Scientist: The target is fructose-2,6-bisphosphatase from Zymobacter, possibly just one domain of it.

Target sequence: MSSLPSLSPLPFIFVRHGETFYNFEKRVAGSRNVPLTPKGEAQALNARQVLTDIADPFVVSSTLDRAIKTARIAMPDHEPMTLAGLCERDWGPLQGNSIPDQMPYVEAVDGVESWEDFQTRVINAINEAQRLAQGRPVIIFAHAGVFRVVRMATQGHLEGKRLPNASPVKLLPAGDTWEMIPLQPEDWA

Starting minibinder: MILTAERVLERVMERYPDLDYDDLKAFLEEQFEALRKIGVKWDESTVNYSVEYYYKEFKEYKKERQ

Co-folded model of the target and the binder:
């Protein structure tokens, strides 16, 4: 059993992509390239308010269209670099189906990317973004599952409020723990 | 090819033929004008995702007008 990489203790901003048609329908998207809804586009545009003041950002996204488009709408002056390690978990045979009441986040499921492999690639991708940024503010556009990895790495558990679509959150190292600061806290109420 | 209100209207009516054509047409024209105002352009590949979305949005629109 290989050990997980450690998340670099450097601040970053995380943005979950805007609402997609599968979010609207409560279906598992995973690796499917599902487009944003009109609401998702508006959410991405609204995120611009809190992101526009960040000087000289290093903007990264997963390679999935919904994340890239959210980044382009929210930060039109900063074309994102894409990193495949930031893509949503491959849910294999669950993709396209209704989201079950109990998602098997940790359990091994045939055809589904293992929790361990998913965590490893996400942490590695975030650390790579930090190295490439060379001290610039890092802004990551990705997915709910990717944020679940971030929560585990920074808080030590999976539980917490569901991350709203396209609502930026700042991750700050604070000693041997982390602060999570919603930049649009009204979206979390 | 950019997805139009007329194209979505055609596809929603194919799946849900009992809907009021004139009301649905007016609704979709309004929805696509709102998209145009915020700079949203969808390509044709989005049409199949949009059918169920606009059906449900239209039903809410009709409910609120009663």
């Amino acid at each position: 059993m290989s050990s997980l990489p450690s998340l670099s203790p450097l601040p970053f901003i995380f943005v979950r992509h805007g609402e997609t048609f599968y979010n609207f329908e409560k279906r598992v998207a995973g690796s499917r390239n599902v487009p944003l809804t009109p609401k998702g586009e508006a959410q991405a545009l609204n995120a611009r308010q809190v992101l526009t003041d960040i000087a000289d950002p290093f903007v990264v996204s997963s390679t999935l269209d919904r994340a890239i488009k959210t980044a382009r709408i929210a930060m039109p002056d900063h074309e994102p670099m894409t990193l495949a390690g930031l893509c949503e978990r491959d849910w294999g045979p669950l993709q396209g189906n209704s989201i079950p009441d109990q998602m098997p986040y940790v359990e091994a499921v045939d055809g589904v990317e293992s929790w361990e492999d998913f965590q490893t690639r996400v942490i590695n991708a975030i650390n790579e973004a930090q190295r490439l940024a060379q001290g610039r503010p890092v802004i990551i556009f990705a997915h709910a599952g990717v944020f679940r990895v971030v929560r585990m790495a920074t808080q030590g558990h999976l539980e917490g409020k569901r991350l709203p679509n396209a609502s930026p959150v700042k991750l700050l190292p604070a000693g041997d723990t982390w602060e999570m600061i919603p930049l649009q806290p009204e979206d979390w109420a | 090819m950019i997805l139009t209100a007329e194209r979505v209207l055609e596809r929603v009516m194919e799946r849900y033929p009992d809907l009021d054509y004139d009301d649905l047409k007016a609704f979709l024209e309004e929805q696509f004008e709102a998209l145009r105002k915020i700079g949203v352009k969808w390509d044709e590949s989005t049409v199949n995702y949009s059918v169920e979305y606009y059906y449900k949005e239209f039903k809410e629109y009709k409910k609120e007008r009663q």

Colleague: Every structure and binding outcome we discuss is a computational prediction, not a measurement.

Scientist: The first step is Tyr54Asn, in the binder's third helix. What happens?

Colleague: It comes out behind in the prediction, so the starting design remains the baseline. Tyr54 only grazes the target's Pro38, and asparagine keeps no lasting contact. The binder's Val40 picks up the target's Ala42, but its Tyr49 and Ser50 lose the target's Tyr22 and Phe21, respectively. The ring at 54 may help position its neighbors.

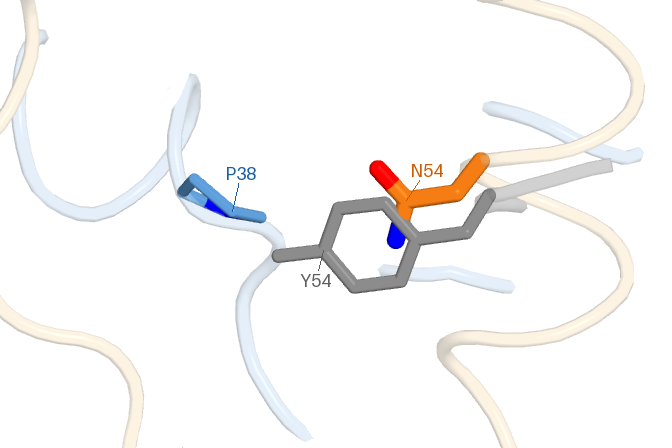
Tyr54Asn beside the target's Pro38, with the old side chain in gray, the new one in orange and target residues in blue. Dashes in these pictures mark polar contacts in a single prediction; the text goes by what most predictions agree on, which may be fewer bonds.

Scientist: What about Leu35Ile, Tyr49Thr and Glu57Thr together?

Colleague: The modelled interface deteriorates sharply, with no reliable binding arrangement, and the baseline stays. In the baseline, Leu35 in the second helix rests on the target's Pro38. In the third helix, Tyr49 covers the target's Phe21, Tyr22, Val34 and Pro35, while Glu57 brushes its Phe24. Threonine is probably too small to replace Tyr49, though all three new residues are beta-branched and could strain their helices.

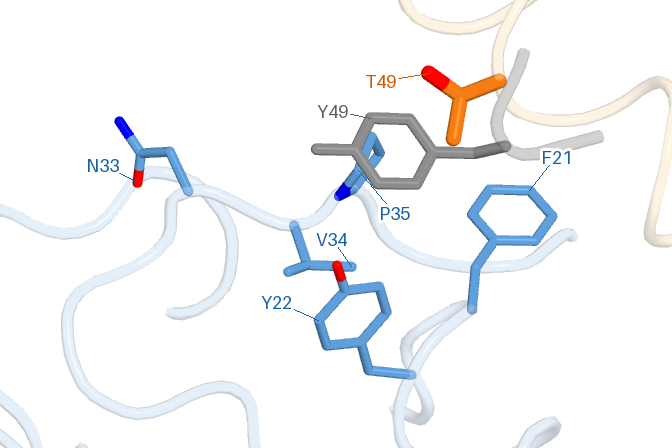
Tyr49Thr with the target's Phe21, Tyr22, Val34 and Pro35.

Scientist: How does Tyr54Trp fare?

Colleague: Predicted affinity decreases, so it is not kept. The larger ring does settle against the target's Pro38, which tyrosine hardly reaches. Hydrogen bonds also appear, from the binder's Lys41 backbone to the target's Lys69 and from the binder's Trp42 to the target's Glu41. However, the binder's Thr46 loses the target's Phe21. That loss may outweigh the gains, but the contacts give no clear explanation.

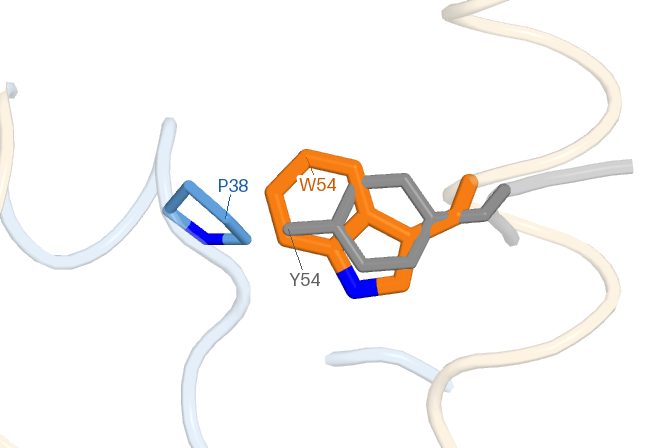
Tyr54Trp beside the target's Pro38.

Scientist: And Tyr49His, Glu52Ala and Tyr54Trp combined?

Colleague: That falls far behind in the prediction, without a credible docked position, and is dropped. Histidine is smaller and more polar than tyrosine, so it may cover the target's nonpolar patch around Phe21 and Pro35 poorly. The binder's Glu52 had only a marginal contact with the target's Glu25. Tyr54Trp alone was unfavorable but still docked, which suggests the other substitutions contribute.

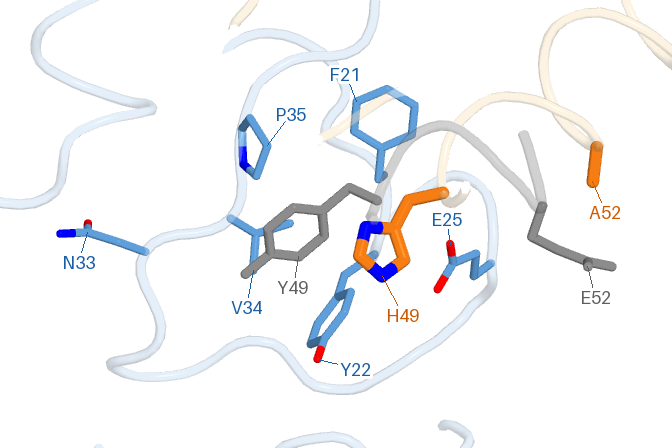
Tyr49His and Glu52Ala with the target's Phe21, Tyr22, Glu25, Val34 and Pro35.

Scientist: What does Tyr49Trp do by itself?

Colleague: The modelled interface deteriorates, and we still have the starting design. Tryptophan reaches the same target residues as tyrosine, and the binder's Ile38 gains the target's Leu45. But the binder's Thr46 and Ser50 both come away from the target's Phe21. Here the bulkier ring may be accommodated at its neighbors' expense.

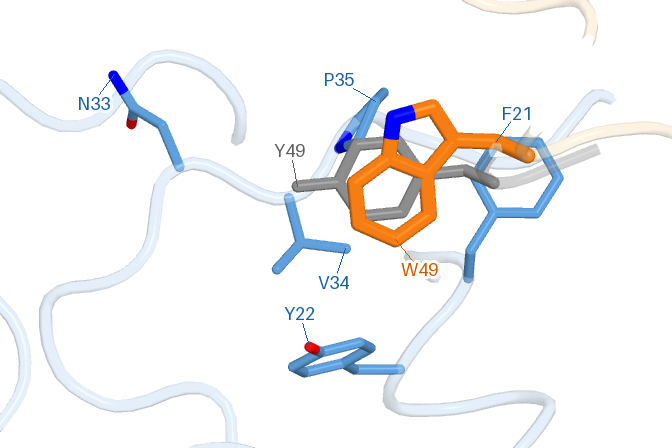
Tyr49Trp with the target's Phe21, Tyr22, Val34 and Pro35.

Scientist: Next is Trp42Ser, in the loop before the binder's third helix.

Colleague: Predicted affinity increases greatly, and this becomes the baseline. Tryptophan lay against the target's Phe21, Thr37 and Pro38, whereas serine merely skims Pro38. The binder's Ser50 also loosens from the target's Phe21. These losses don't explain the gain. Perhaps the large ring crowded the interface or constrained the loop, and a small polar residue lets the binder sit more comfortably.

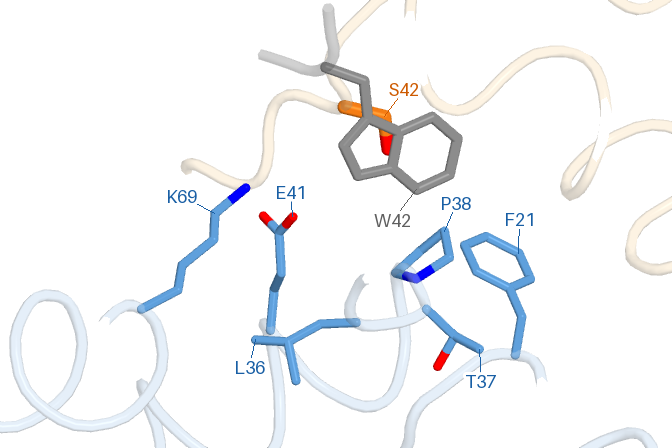
Trp42Ser with the target's Phe21, Thr37, Pro38 and Glu41.

Scientist: From there, what do Ser50Asn and Glu60Lys give?

Colleague: The pair comes out behind in the prediction and is set aside. In the binder's third helix, Asn50 makes fuller contact with the target's Phe21 than serine does, while position 60 has no stable contact with either charge. The binder's Tyr54 gains the target's Pro38, but its Tyr49 loses the target's Val34. That slip or the charge reversal could be responsible.

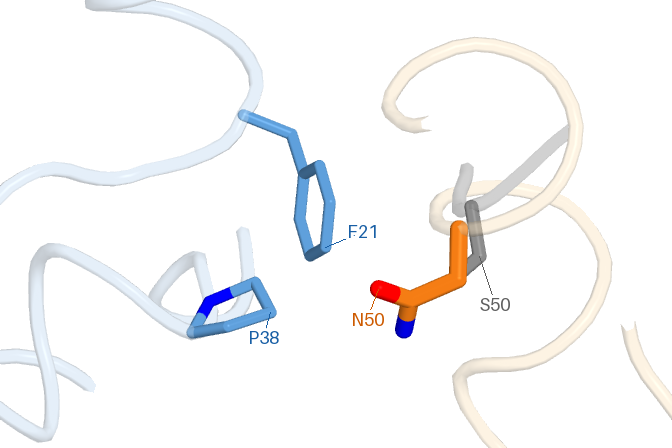
Ser50Asn with the target's Phe21 and Pro38.

Scientist: How about Leu35Tyr, Val40Ala and Glu57Gln?

Colleague: Predicted affinity decreases steeply, leaving the baseline in place. The binder's Tyr35 keeps the target's Pro38 and adds its Lys39, and Gln57 still meets the target's Phe24. The binder's Lys41 backbone gains a hydrogen bond to the target's Glu41. But where Val40 in the binder's loop pressed on the target's Glu41 and Ala42, alanine makes only glancing contacts. Losing that nonpolar bulk is a plausible cause, though it isn't tested alone.

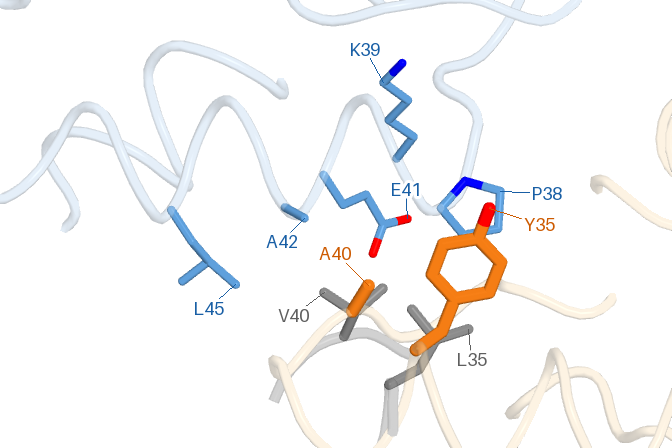
Val40Ala and Leu35Tyr with the target's Pro38, Lys39, Glu41, Ala42 and Leu45.

Scientist: And Val40Ile with Lys56Asn?

Colleague: The modelled interface is essentially unchanged, so the baseline holds. Ile40 retains the target's Glu41 and Ala42, and Asn56 in the third helix meets the target's Phe24 as lysine did. The binder's Ile38 gains the target's Leu45, while its Tyr49 loses the target's Val34. Both substitutions seem tolerated, unless their effects cancel.

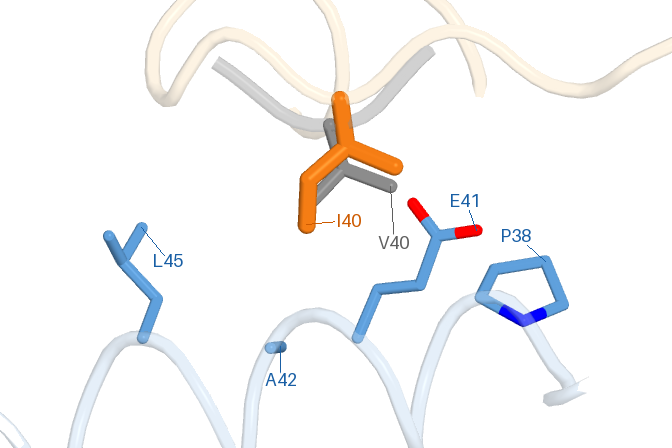
Val40Ile with the target's Pro38, Glu41, Ala42 and Leu45.

Scientist: What happens with Thr46Ser, in the same binder loop?

Colleague: It ends up behind in the prediction and is not carried forward. Threonine touches the target's Phe21 and Pro35, and serine keeps only Pro35. The binder's Val40 gains the target's Pro38, apparently without compensating. Threonine's extra methyl group probably helps fill the space between those two target rings.

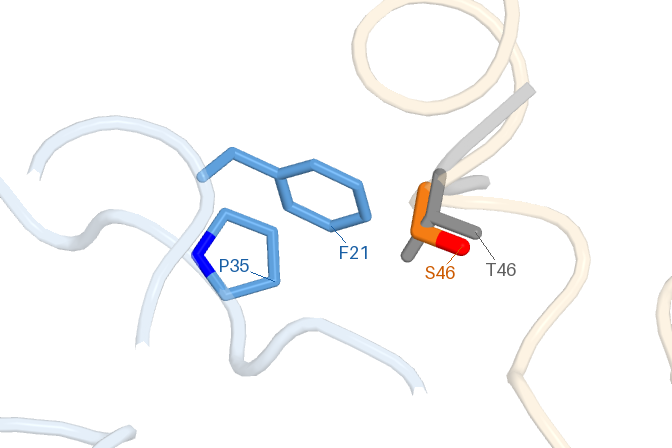
Thr46Ser with the target's Phe21 and Pro35.

Scientist: What about Tyr49Gln plus Glu57Tyr?

Colleague: The modelled interface deteriorates badly, with no dependable placement, so neither is kept. Tyr49 lay across the target's Phe21, Val34 and Pro35, and Glu57 against its Phe24. A flexible, polar glutamine seems a poor replacement for a broad ring on that patch, although tyrosine at 57 may share the blame.

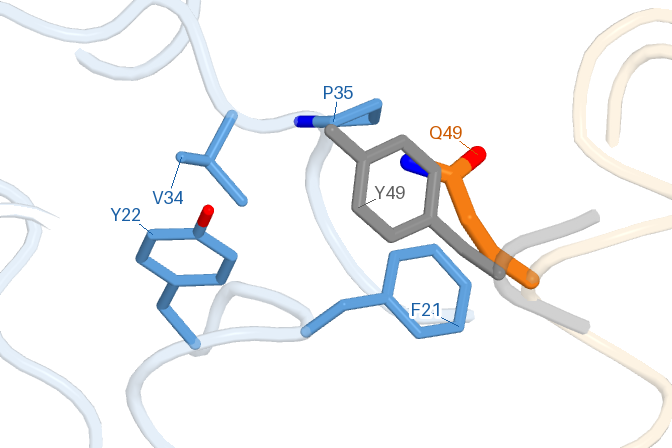
Tyr49Gln with the target's Phe21, Tyr22, Val34 and Pro35.

Scientist: And Thr46Val, Tyr53Trp and Tyr54Asn?

Colleague: They come out far behind in the prediction, again without a trustworthy complex, and the baseline stands. The binder's Tyr53 sits among the target's Phe21, Phe24, Thr37 and Pro38, where tryptophan may not fit. Valine removes the hydroxyl from the binder's Thr46, beside the target's Phe21 and Pro35, and Tyr54Asn was already unfavorable in the starting design. We can't separate these effects.

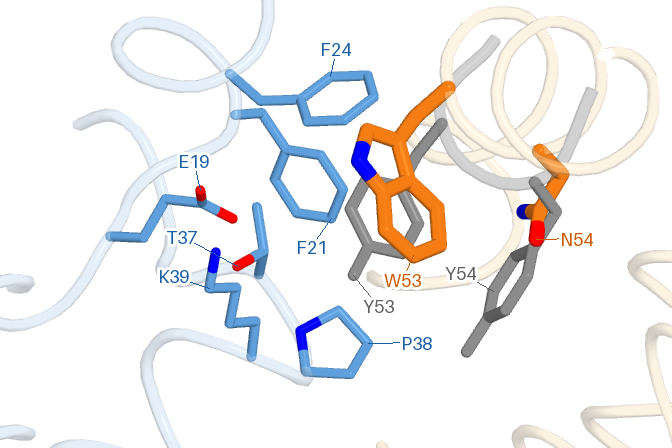
Tyr53Trp and Tyr54Asn laid onto the baseline's pose, with the target's Phe21, Phe24, Thr37 and Pro38.

Scientist: What do Tyr49Trp, Tyr54Trp and Glu57Leu do together?

Colleague: Predicted affinity increases, and all three enter the baseline. Trp49 holds the target's Phe21, Val34 and Pro35 and reaches its Tyr22, which Tyr49 no longer did. Trp54 only grazes the target's Pro38, and the binder's Val40 gains that proline. Leu57 offers the target's Phe24 a nonpolar partner in place of a charged one. Each tryptophan was unfavorable alone in the starting design, so the difference may come from Leu57, from their pairing, or from room freed by Trp42Ser.

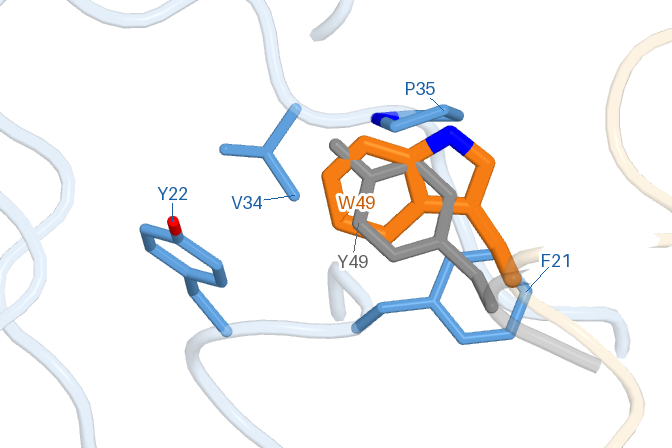
Tyr49Trp with the target's Phe21, Tyr22, Val34 and Pro35.

Scientist: How about Ser50Asn with Glu52Leu?

Colleague: The modelled interface improves, and both join the baseline. Asn50 lies against the target's Phe21, which serine scarcely touched. Glu52 had no steady partner, whereas Leu52 rests on the target's Glu25. Removing a negative charge near that glutamate may help, and leucine suits a helix. Ser50Asn also appeared in an unfavorable pair, so its own contribution is uncertain.

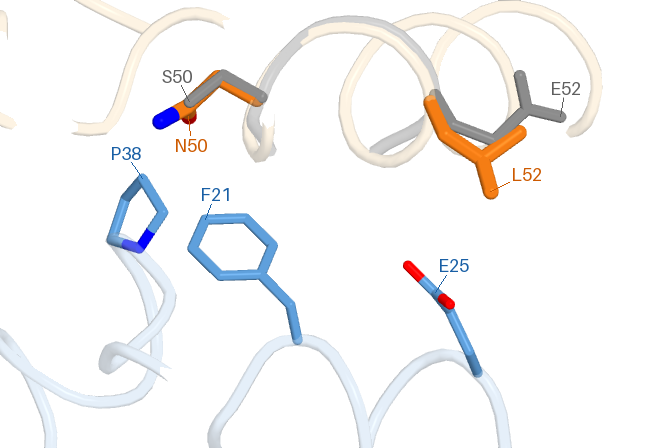
Ser50Asn and Glu52Leu with the target's Phe21, Glu25 and Pro38.

Scientist: And Gly39Leu, Trp49Tyr and Asn50Val?

Colleague: Predicted affinity decreases drastically, no convincing complex forms, and the baseline is retained. The binder's Gly39 lies in its loop, just within reach of the target's Leu45, and may allow a turn that leucine cannot make. Valine replaces Asn50 against the target's Phe21 and is not a strong helix former. Tyrosine at 49 gives up some bulk on the neighboring patch, but it docked in earlier designs, so it is an unlikely sole cause.

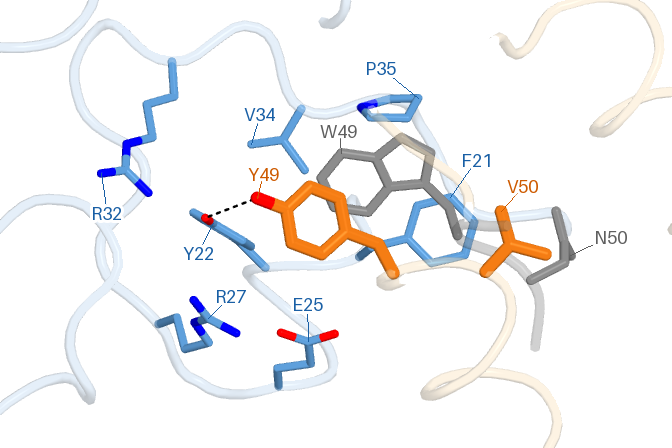
Trp49Tyr and Asn50Val with the target's Phe21, Tyr22, Val34 and Pro35.

Scientist: Which design is best overall?

Colleague: The one carrying Trp42Ser, Tyr49Trp, Ser50Asn, Glu52Leu, Tyr54Trp and Glu57Leu. It comes out far ahead of the start in the prediction, with a confidently modelled interface.

Final minibinder: MILTAERVLERVMERYPDLDYDDLKAFLEEQFEALRKIGVKSDESTVNWNVLYWYKLFKEYKKERQ

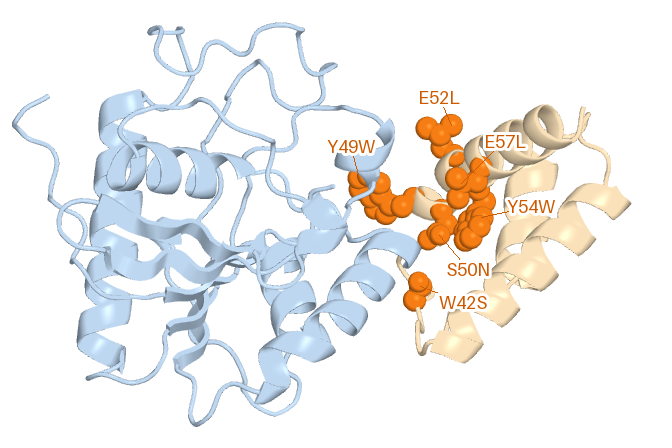
The whole final complex, with the target in pale blue, the binder in pale orange and side chains that differ from the start as orange spheres.

Scientist: So what does this target want from a binder?

Colleague: The predictions favor nonpolar coverage of the target's Phe21, Phe24, Pro35 and Pro38, mostly by the binder's third helix. That means a large aromatic at binder position 49, with tyrosine or tryptophan preferred according to context, and Tyr53 retained between the target's Phe21, Phe24 and Pro38. Leu52, Leu57, Asn50 and Trp54 complete that binder face, though their support comes only from combinations.

In the binder's loop, the predictions favor a small residue at 42, where serine brings the largest gain and, in the final model, hydrogen-bonds to the target's Glu41. They also favor threonine at 46 and valine or isoleucine at 40, with Leu35 kept nearby against the target's Pro38.

They disfavor tryptophan at binder position 42, serine at 46 and asparagine at 54. Smaller polar residues at 49, alanine at 40, tryptophan at 53 and leucine at 39 also look risky, although each appears only alongside other substitutions.